The binder covers a surface of a 2'-5' RNA ligase family protein from Cellulosilyticum made up of an exposed strand, the loop that follows it, a neighbouring hydrophobic patch and charged helical residues. The binder, a 65-residue miniprotein, pairs its second strand with the exposed one, while its helix and other strands meet the surrounding surface.

Target sequence: MKQRSIILIPQFRGIEMVENIRDKYDPLAHKVNAHITLVFPFCSTYSTRELELWLKKILKNVEPFEVELKGISMASNAFENYLFLNIVRGREEIMQLNETLYDGLLREFKSDLPYIPHMTLGKLQNKEELDAAYEEVKKLQNTFVARIDTVYIEEIDEDDSSIIEIAYNL

Starting binder: MRKIRLKFVGTVKLTRAEADAYNDRLKRLQEEYEVVNPISGPTVIKLPDDPPDTASVWLFEVTEE

The two are predicted to dock like this:
Amino acid sequence: MKQRSIILIPQFRGIEMVENIRDKYDPLAHKVNAHITLVFPFCSTYSTRELELWLKKILKNVEPFEVELKGISMASNAFENYLFLNIVRGREEIMQLNETLYDGLLREFKSDLPYIPHMTLGKLQNKEELDAAYEEVKKLQNTFVARIDTVYIEEIDEDDSSIIEIAYNL
Amino acid sequence: MRKIRLKFVGTVKLTRAEADAYNDRLKRLQEEYEVVNPISGPTVIKLPDDPPDTASVWLFEVTEE
């Protein structure tokens, strides 16, 4: 039984600014690169070959597209507090990828929660730390532009570290 | 043994204070009961374009099992 997720790993000019923020605020900063999650972590017995064939089949007509990242959101639930870098262009394409990837093979893992494309910048322990971090990070006024041309399936090990299992070129 | 299920039912805009209170209620509920489908994503989001005192809140219906 392997734990996996499906992600985008955008490359863009200025990405070091994002990674510097993540170094300070994101516990995963040295375990996975800055990324956009398409399919949240799931456990399965599917082989690498099964996933490759499935991914090739369902993504065969998907073409590369551009995304634009800008602006900071605060997000929280009962226990967790997050800073997100927002996606302001290419959002519809990412929403479609999410929907396509959760149709069929992975349908049982789909949540009924709304999907909000984003790039996590940090995870804070409480509301006060979230507010303080937000005041510092909101100074980031940059717009980042990336071309999305690869969908990754990662294996997540017991230390929460990312191991790229599949790289599918669009 | 005392189990609940959380079902997403909609989104509302609330004040920051109301959103915080809602999260606190969800926290206490999840500490008191075993939640069969734990929430793994946000339930409150403050977007850049939202008015200063406003956040989007995801609402859940509680069902005992």

All structures and binding outcomes here are computed predictions, not measurements. Each round edits the running best, which is initially the starting binder.

## Round 1: Leu47

The variant with isoleucine in place of Leu47 shows essentially unchanged predicted binding. Either side chain at this loop position only grazes the target's Ser73, so leucine stays.

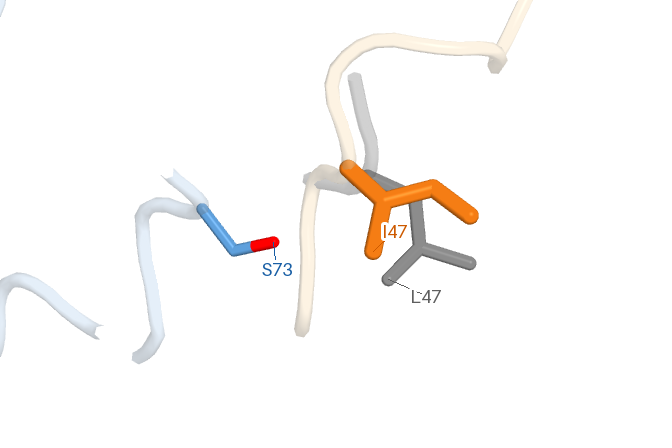
Isoleucine in place of Leu47 near target Ser73, with the old side chain gray, the new one orange and target residues blue. Here and below, any dashes link polar atoms that lie close in one sampled model; a bond that most other predictions lack is treated as absent in the text.

## Round 2: Phe8

With asparagine in place of Phe8, the design is predicted to match the running best. On the first strand, phenylalanine lies against the target's Leu113 and Pro114, whereas the smaller asparagine reaches only Pro114. The lost contact appears to cost little, and the edit is set aside.

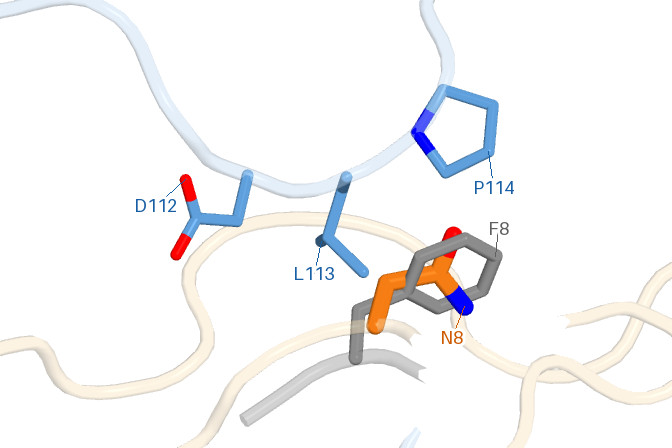
Asparagine in place of Phe8, beside target Asp112, Leu113 and Pro114.

## Round 3: Phe8

Tyrosine in place of Phe8 gives a predicted affinity gain and is carried forward. The ring meets the target's Leu113 and Pro114 as before, so the contacts do not explain the gain. The hydroxyl may suit the polar rim of this patch.

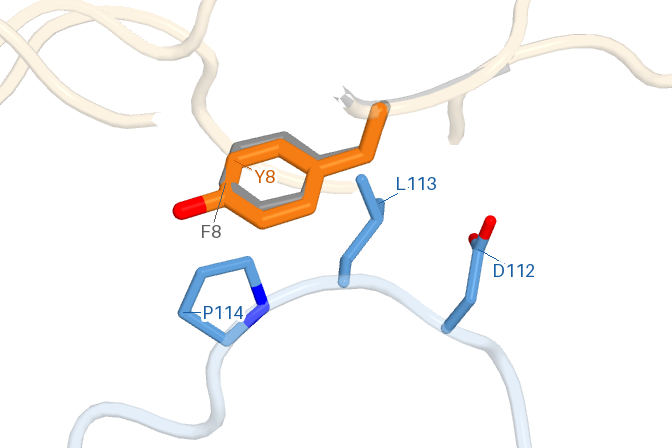
Tyrosine in place of Phe8, beside target Asp112, Leu113 and Pro114.

## Round 4: Thr43

Modelled against the target, tyrosine in place of Thr43 brings no real change in affinity. This second-strand residue stays paired with the target's Ser76, while its side-chain hydrogen bond moves from the backbone of Ser76 to that of Ala78. The exchange seems even, and threonine stays.

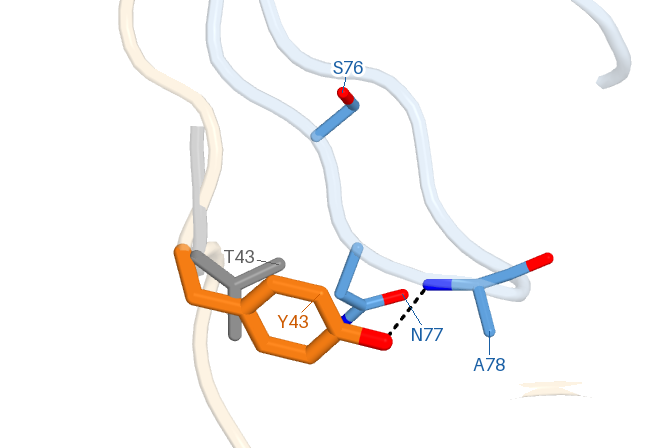
Tyrosine in place of Thr43, with target Ser76, Asn77 and Ala78.

## Round 5: Pro48

With glutamine in place of Pro48, predicted binding stays put. The loop residue trades packing against the target's Asn86 for a hydrogen bond to it, apparently of similar worth. Proline is retained.

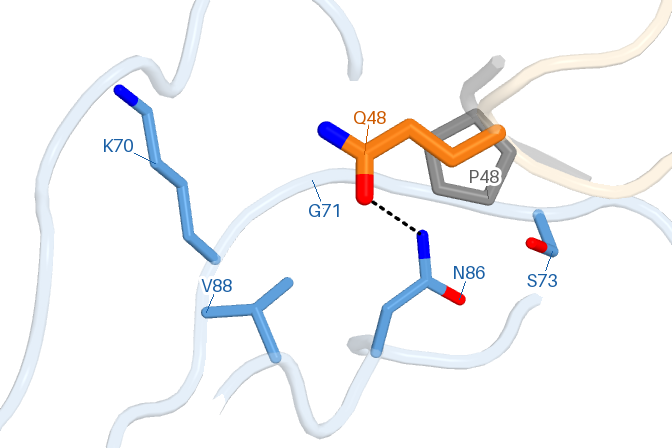
Glutamine in place of Pro48, near target Ser73 and Asn86.

## Round 6: Ile45

The variant with valine in place of Ile45 shows about the same computed binding. Isoleucine, on the second strand, rests on the target's Ala75 and Phe84, while the shorter valine makes only glancing contacts. That packing seems dispensable here, though isoleucine stays.

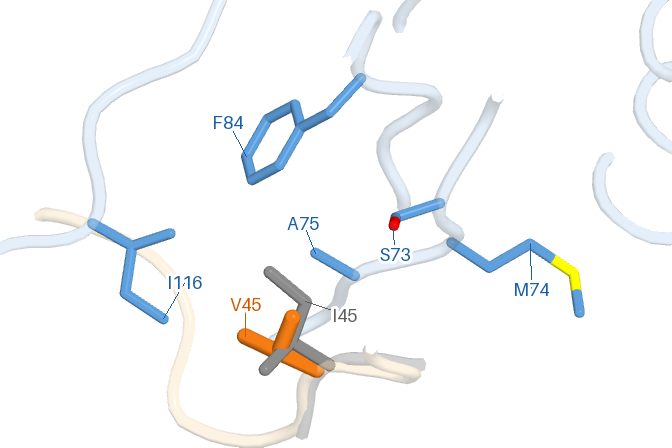
Valine in place of Ile45, among target Met74, Ala75, Phe84 and Ile116.

## Round 7: Gln30

Lysine in place of Gln30 leaves the design level with the running best in predicted binding. Both side chains reach from the helix to the target's Phe79, probably through their methylene groups. The edit is not kept.

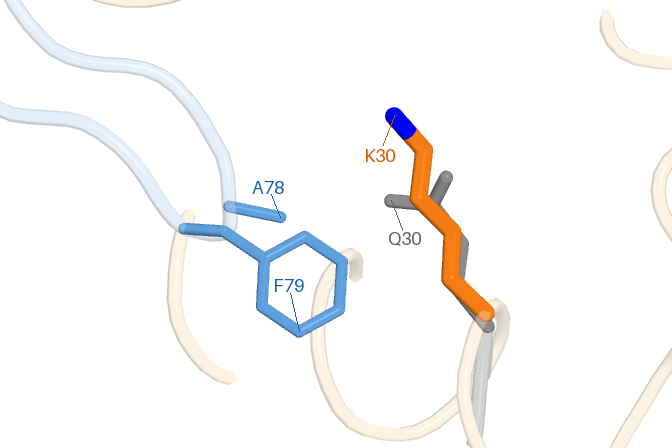
Lysine in place of Gln30, beside target Ala78 and Phe79.

## Round 8: Pro42

Glutamate in place of Pro42 causes a large predicted affinity loss and is discarded. Proline, in the loop before the second strand, sits against the target's Ala75 and Phe84. The variant cannot be placed reliably, so its contacts are unknown. A charge may be poorly tolerated on this nonpolar spot, and the loop may also need proline's rigidity.

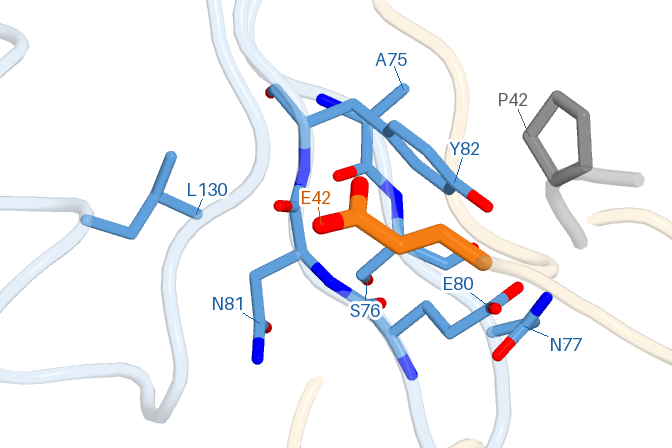
Glutamate in place of Pro42, overlaid on the earlier design's pose near target Ala75, Asn77 and Tyr82.

## Round 9: Ile39

Tryptophan in place of Ile39 makes no appreciable difference to modelled affinity. From its loop, isoleucine only brushes the target's Asn77 and Leu113. The larger indole settles against Leu113 without evident benefit, and isoleucine stays.

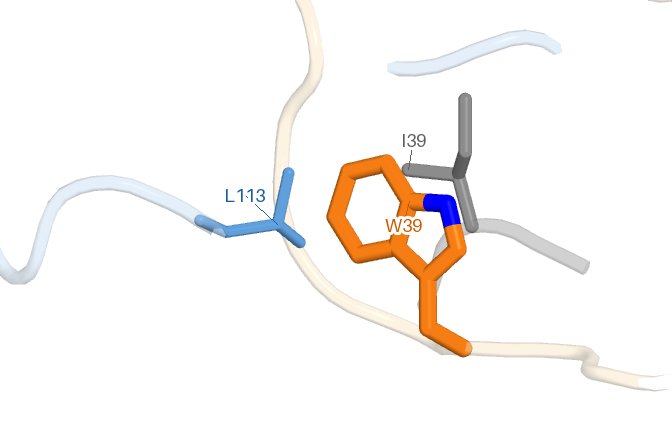
Tryptophan in place of Ile39, beside target Leu113.

## Round 10: Tyr8

With lysine in place of Tyr8, predicted binding falls sharply. Lysine keeps the target's Pro114 but loses Leu113, and a flexible, charged chain probably suits this patch poorly. Elsewhere, the binder's Asn23 loses hydrogen bonds to target Ser76 and Asn77, although binder Arg5 gains a salt bridge to target Asp112. Tyrosine remains.

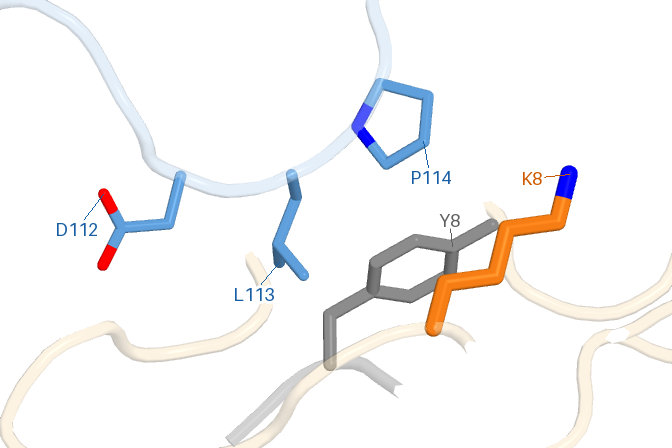
Lysine in place of Tyr8, beside target Asp112, Leu113 and Pro114.

## Round 11: Tyr8

The variant with histidine in place of Tyr8 shows reduced predicted binding and is dropped. Histidine touches the target's Pro114 but not Leu113, which suggests that a smaller, more polar ring cannot stand in for tyrosine.

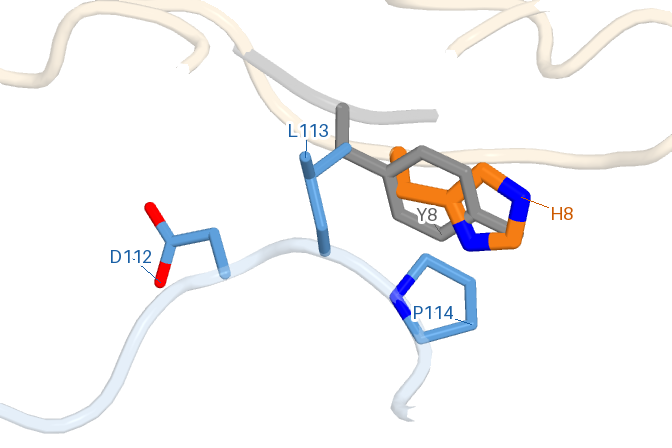
Histidine in place of Tyr8, beside target Asp112, Leu113 and Pro114.

## Round 12: Asn23

With glutamine in place of Asn23, the design is predicted to outperform the running best and replaces it. This helix residue keeps its hydrogen bonds to the target's Ser76 and the backbone of Asn77, adds one to Lys127 and now touches Ala78. The extra methylene plausibly lets the amide reach a new partner without giving up the old ones.

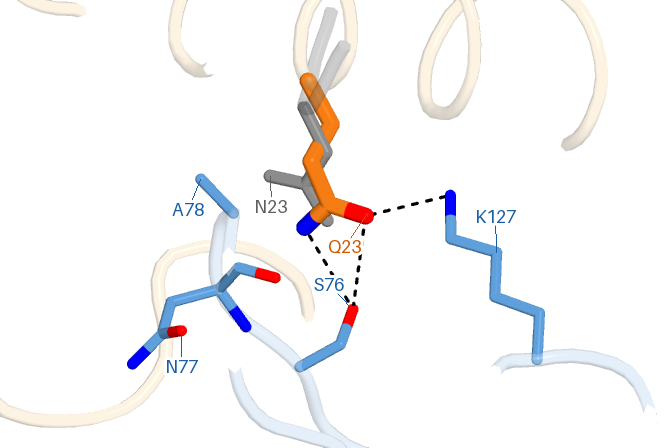
Glutamine in place of Asn23, with target Ser76, Asn77, Ala78 and Lys127.

## Round 13: Tyr8

Glutamine in place of Tyr8 gives a predicted affinity loss and is not kept. Tyrosine now covers the target's Asp112, Leu113 and Pro114, whereas glutamine scarcely reaches Pro114. The binder's Trp58 also parts from Leu113. Lost coverage may contribute, but cannot be the whole explanation, since asparagine earlier matches phenylalanine here.

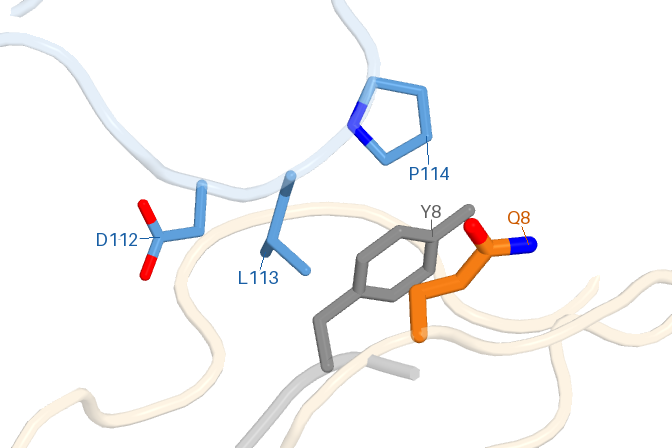
Glutamine in place of Tyr8, beside target Asp112, Leu113 and Pro114.

## Round 14: Lys46

Modelled against the target, arginine in place of Lys46 loses affinity. This second-strand residue keeps its backbone pairing with the target's Met74 and gains packing against it, but its backbone no longer hydrogen-bonds to Ser73. That bond may matter more than the added contact. Lysine stays.

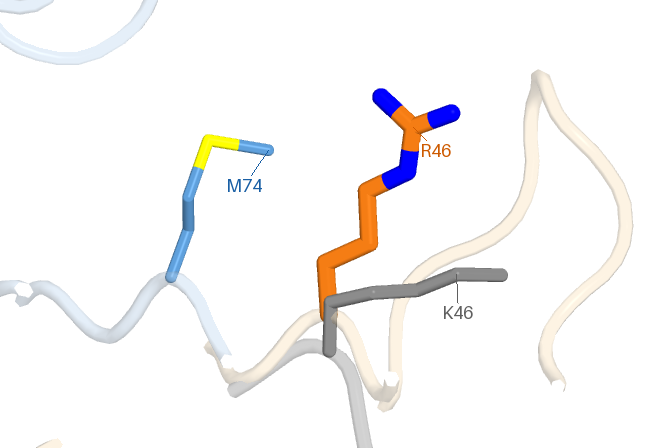
Arginine in place of Lys46, beside target Met74.

## Round 15: Lys27

With tyrosine in place of Lys27, predicted binding goes down, so lysine remains. Both helix residues lie on the target's Ala78 and Phe79, but the binder's Gln23, Gln30 and Tyr8 lose contact with target Ala78, Phe79 and Leu113, respectively. The bulky ring may displace its neighbours.

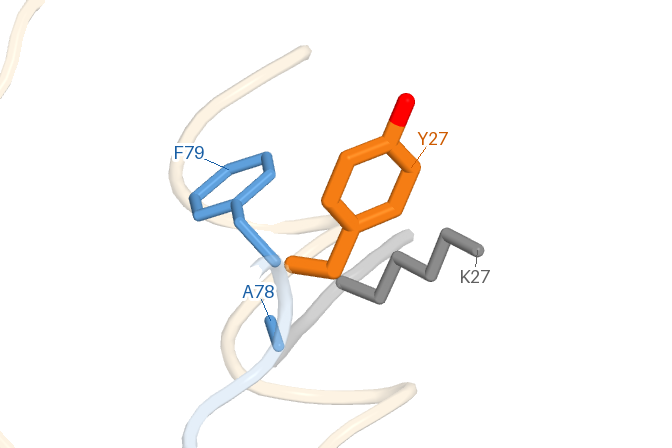
Tyrosine in place of Lys27, beside target Ala78 and Phe79.

## Round 16: Gln30

The variant with tyrosine in place of Gln30 shows improved predicted binding and becomes the running best. Glutamine meets only the target's Phe79, while tyrosine covers Ala78 as well. One helical turn beyond position 27, there seems to be room for a ring against this nonpolar stretch of loop.

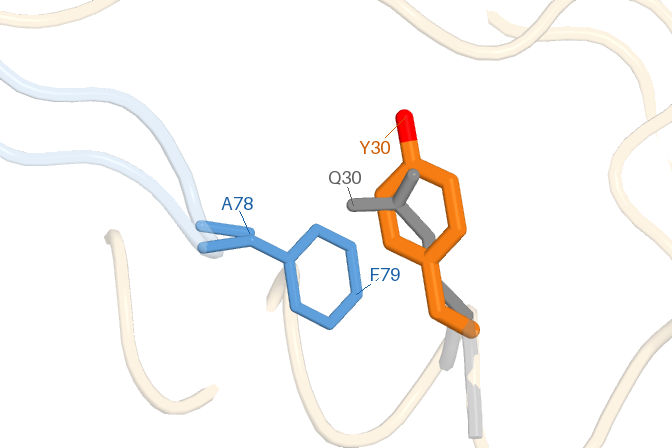
Tyrosine in place of Gln30, beside target Ala78 and Phe79.

## Round 17: Pro48

Glutamine in place of Pro48, on the updated design, is predicted to match the running best. Instead of resting on the target's Asn86, the residue hydrogen-bonds to the backbone of Ile72. Other shifts, including loss of the bond from binder Lys46 to target Ser73, may offset this. Proline stays.

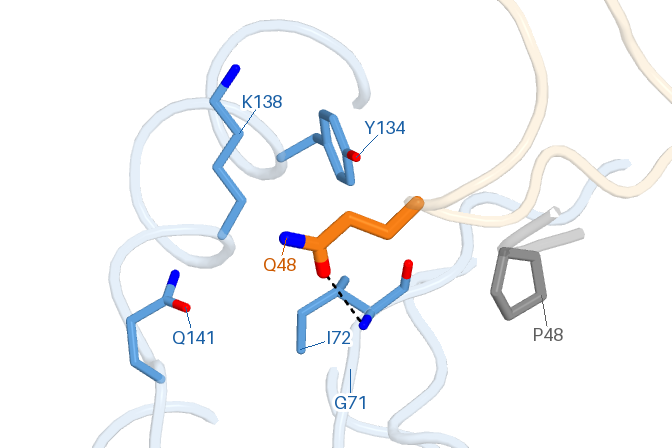
Glutamine in place of Pro48 near target Gly71 and Ile72, with the old binder overlaid on the new pose.

## Round 18: Lys46

Tyrosine in place of Lys46 gives a predicted affinity gain and is kept. Like arginine, it lies against the target's Met74, but it preserves the hydrogen bond to Ser73 along with the strand pairing. The binder's Ile45 also reaches target Ile116. Aromatic rings pair well with methionine, and adding that contact with the backbone bonds intact probably helps.

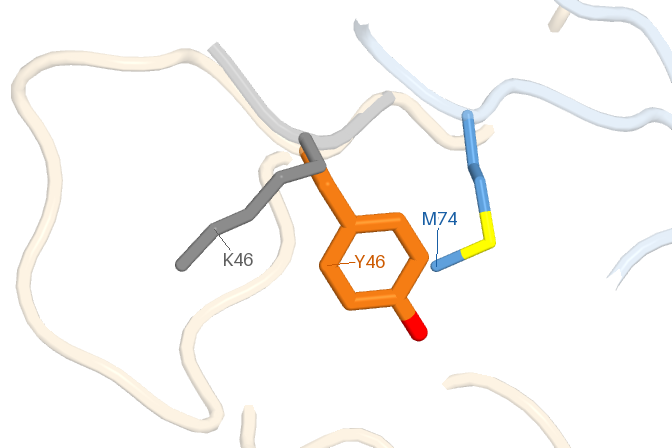
Tyrosine in place of Lys46, beside target Met74.

## The resulting design

The overall best carries tyrosine in place of Phe8, Gln30 and Lys46, and glutamine in place of Asn23. It is predicted to bind far better than the starting binder, and its interface is modelled with confidence.

Final binder: MRKIRLKYVGTVKLTRAEADAYQDRLKRLYEEYEVVNPISGPTVIYLPDDPPDTASVWLFEVTEE

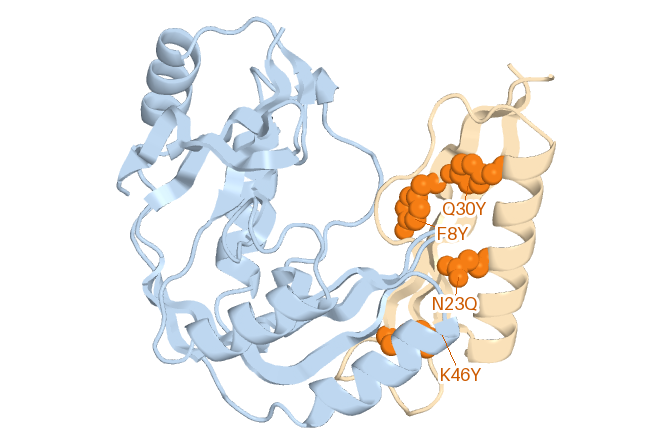
The whole final complex, with the target pale blue, the binder pale orange and side chains that differ from the start as orange spheres.

The predictions favor a binder that pairs its backbone at positions 43, 44 and 46 with the target's Ser76 and Met74, with proline at 42 against target Phe84 and tyrosine at 46 against Met74. Over the target's Leu113 and Pro114, they prefer tyrosine at 8, alongside the binder's unedited Trp58 and Phe60. On the helix, they favor glutamine at 23 for hydrogen bonding, with slender lysine at 27 and tyrosine at 30 against target Phe79. The binder's Arg16 and Asp20 form salt bridges to target Asp131 and Lys127, though their worth is untested.

The edits tried at binder positions 39, 43, 45, 47 and 48 make little predicted difference. The predictions weigh most heavily against glutamate at 42 and lysine at 8, both charges on nonpolar surface, and also disfavor histidine or glutamine at 8, arginine at 46 and tyrosine at 27.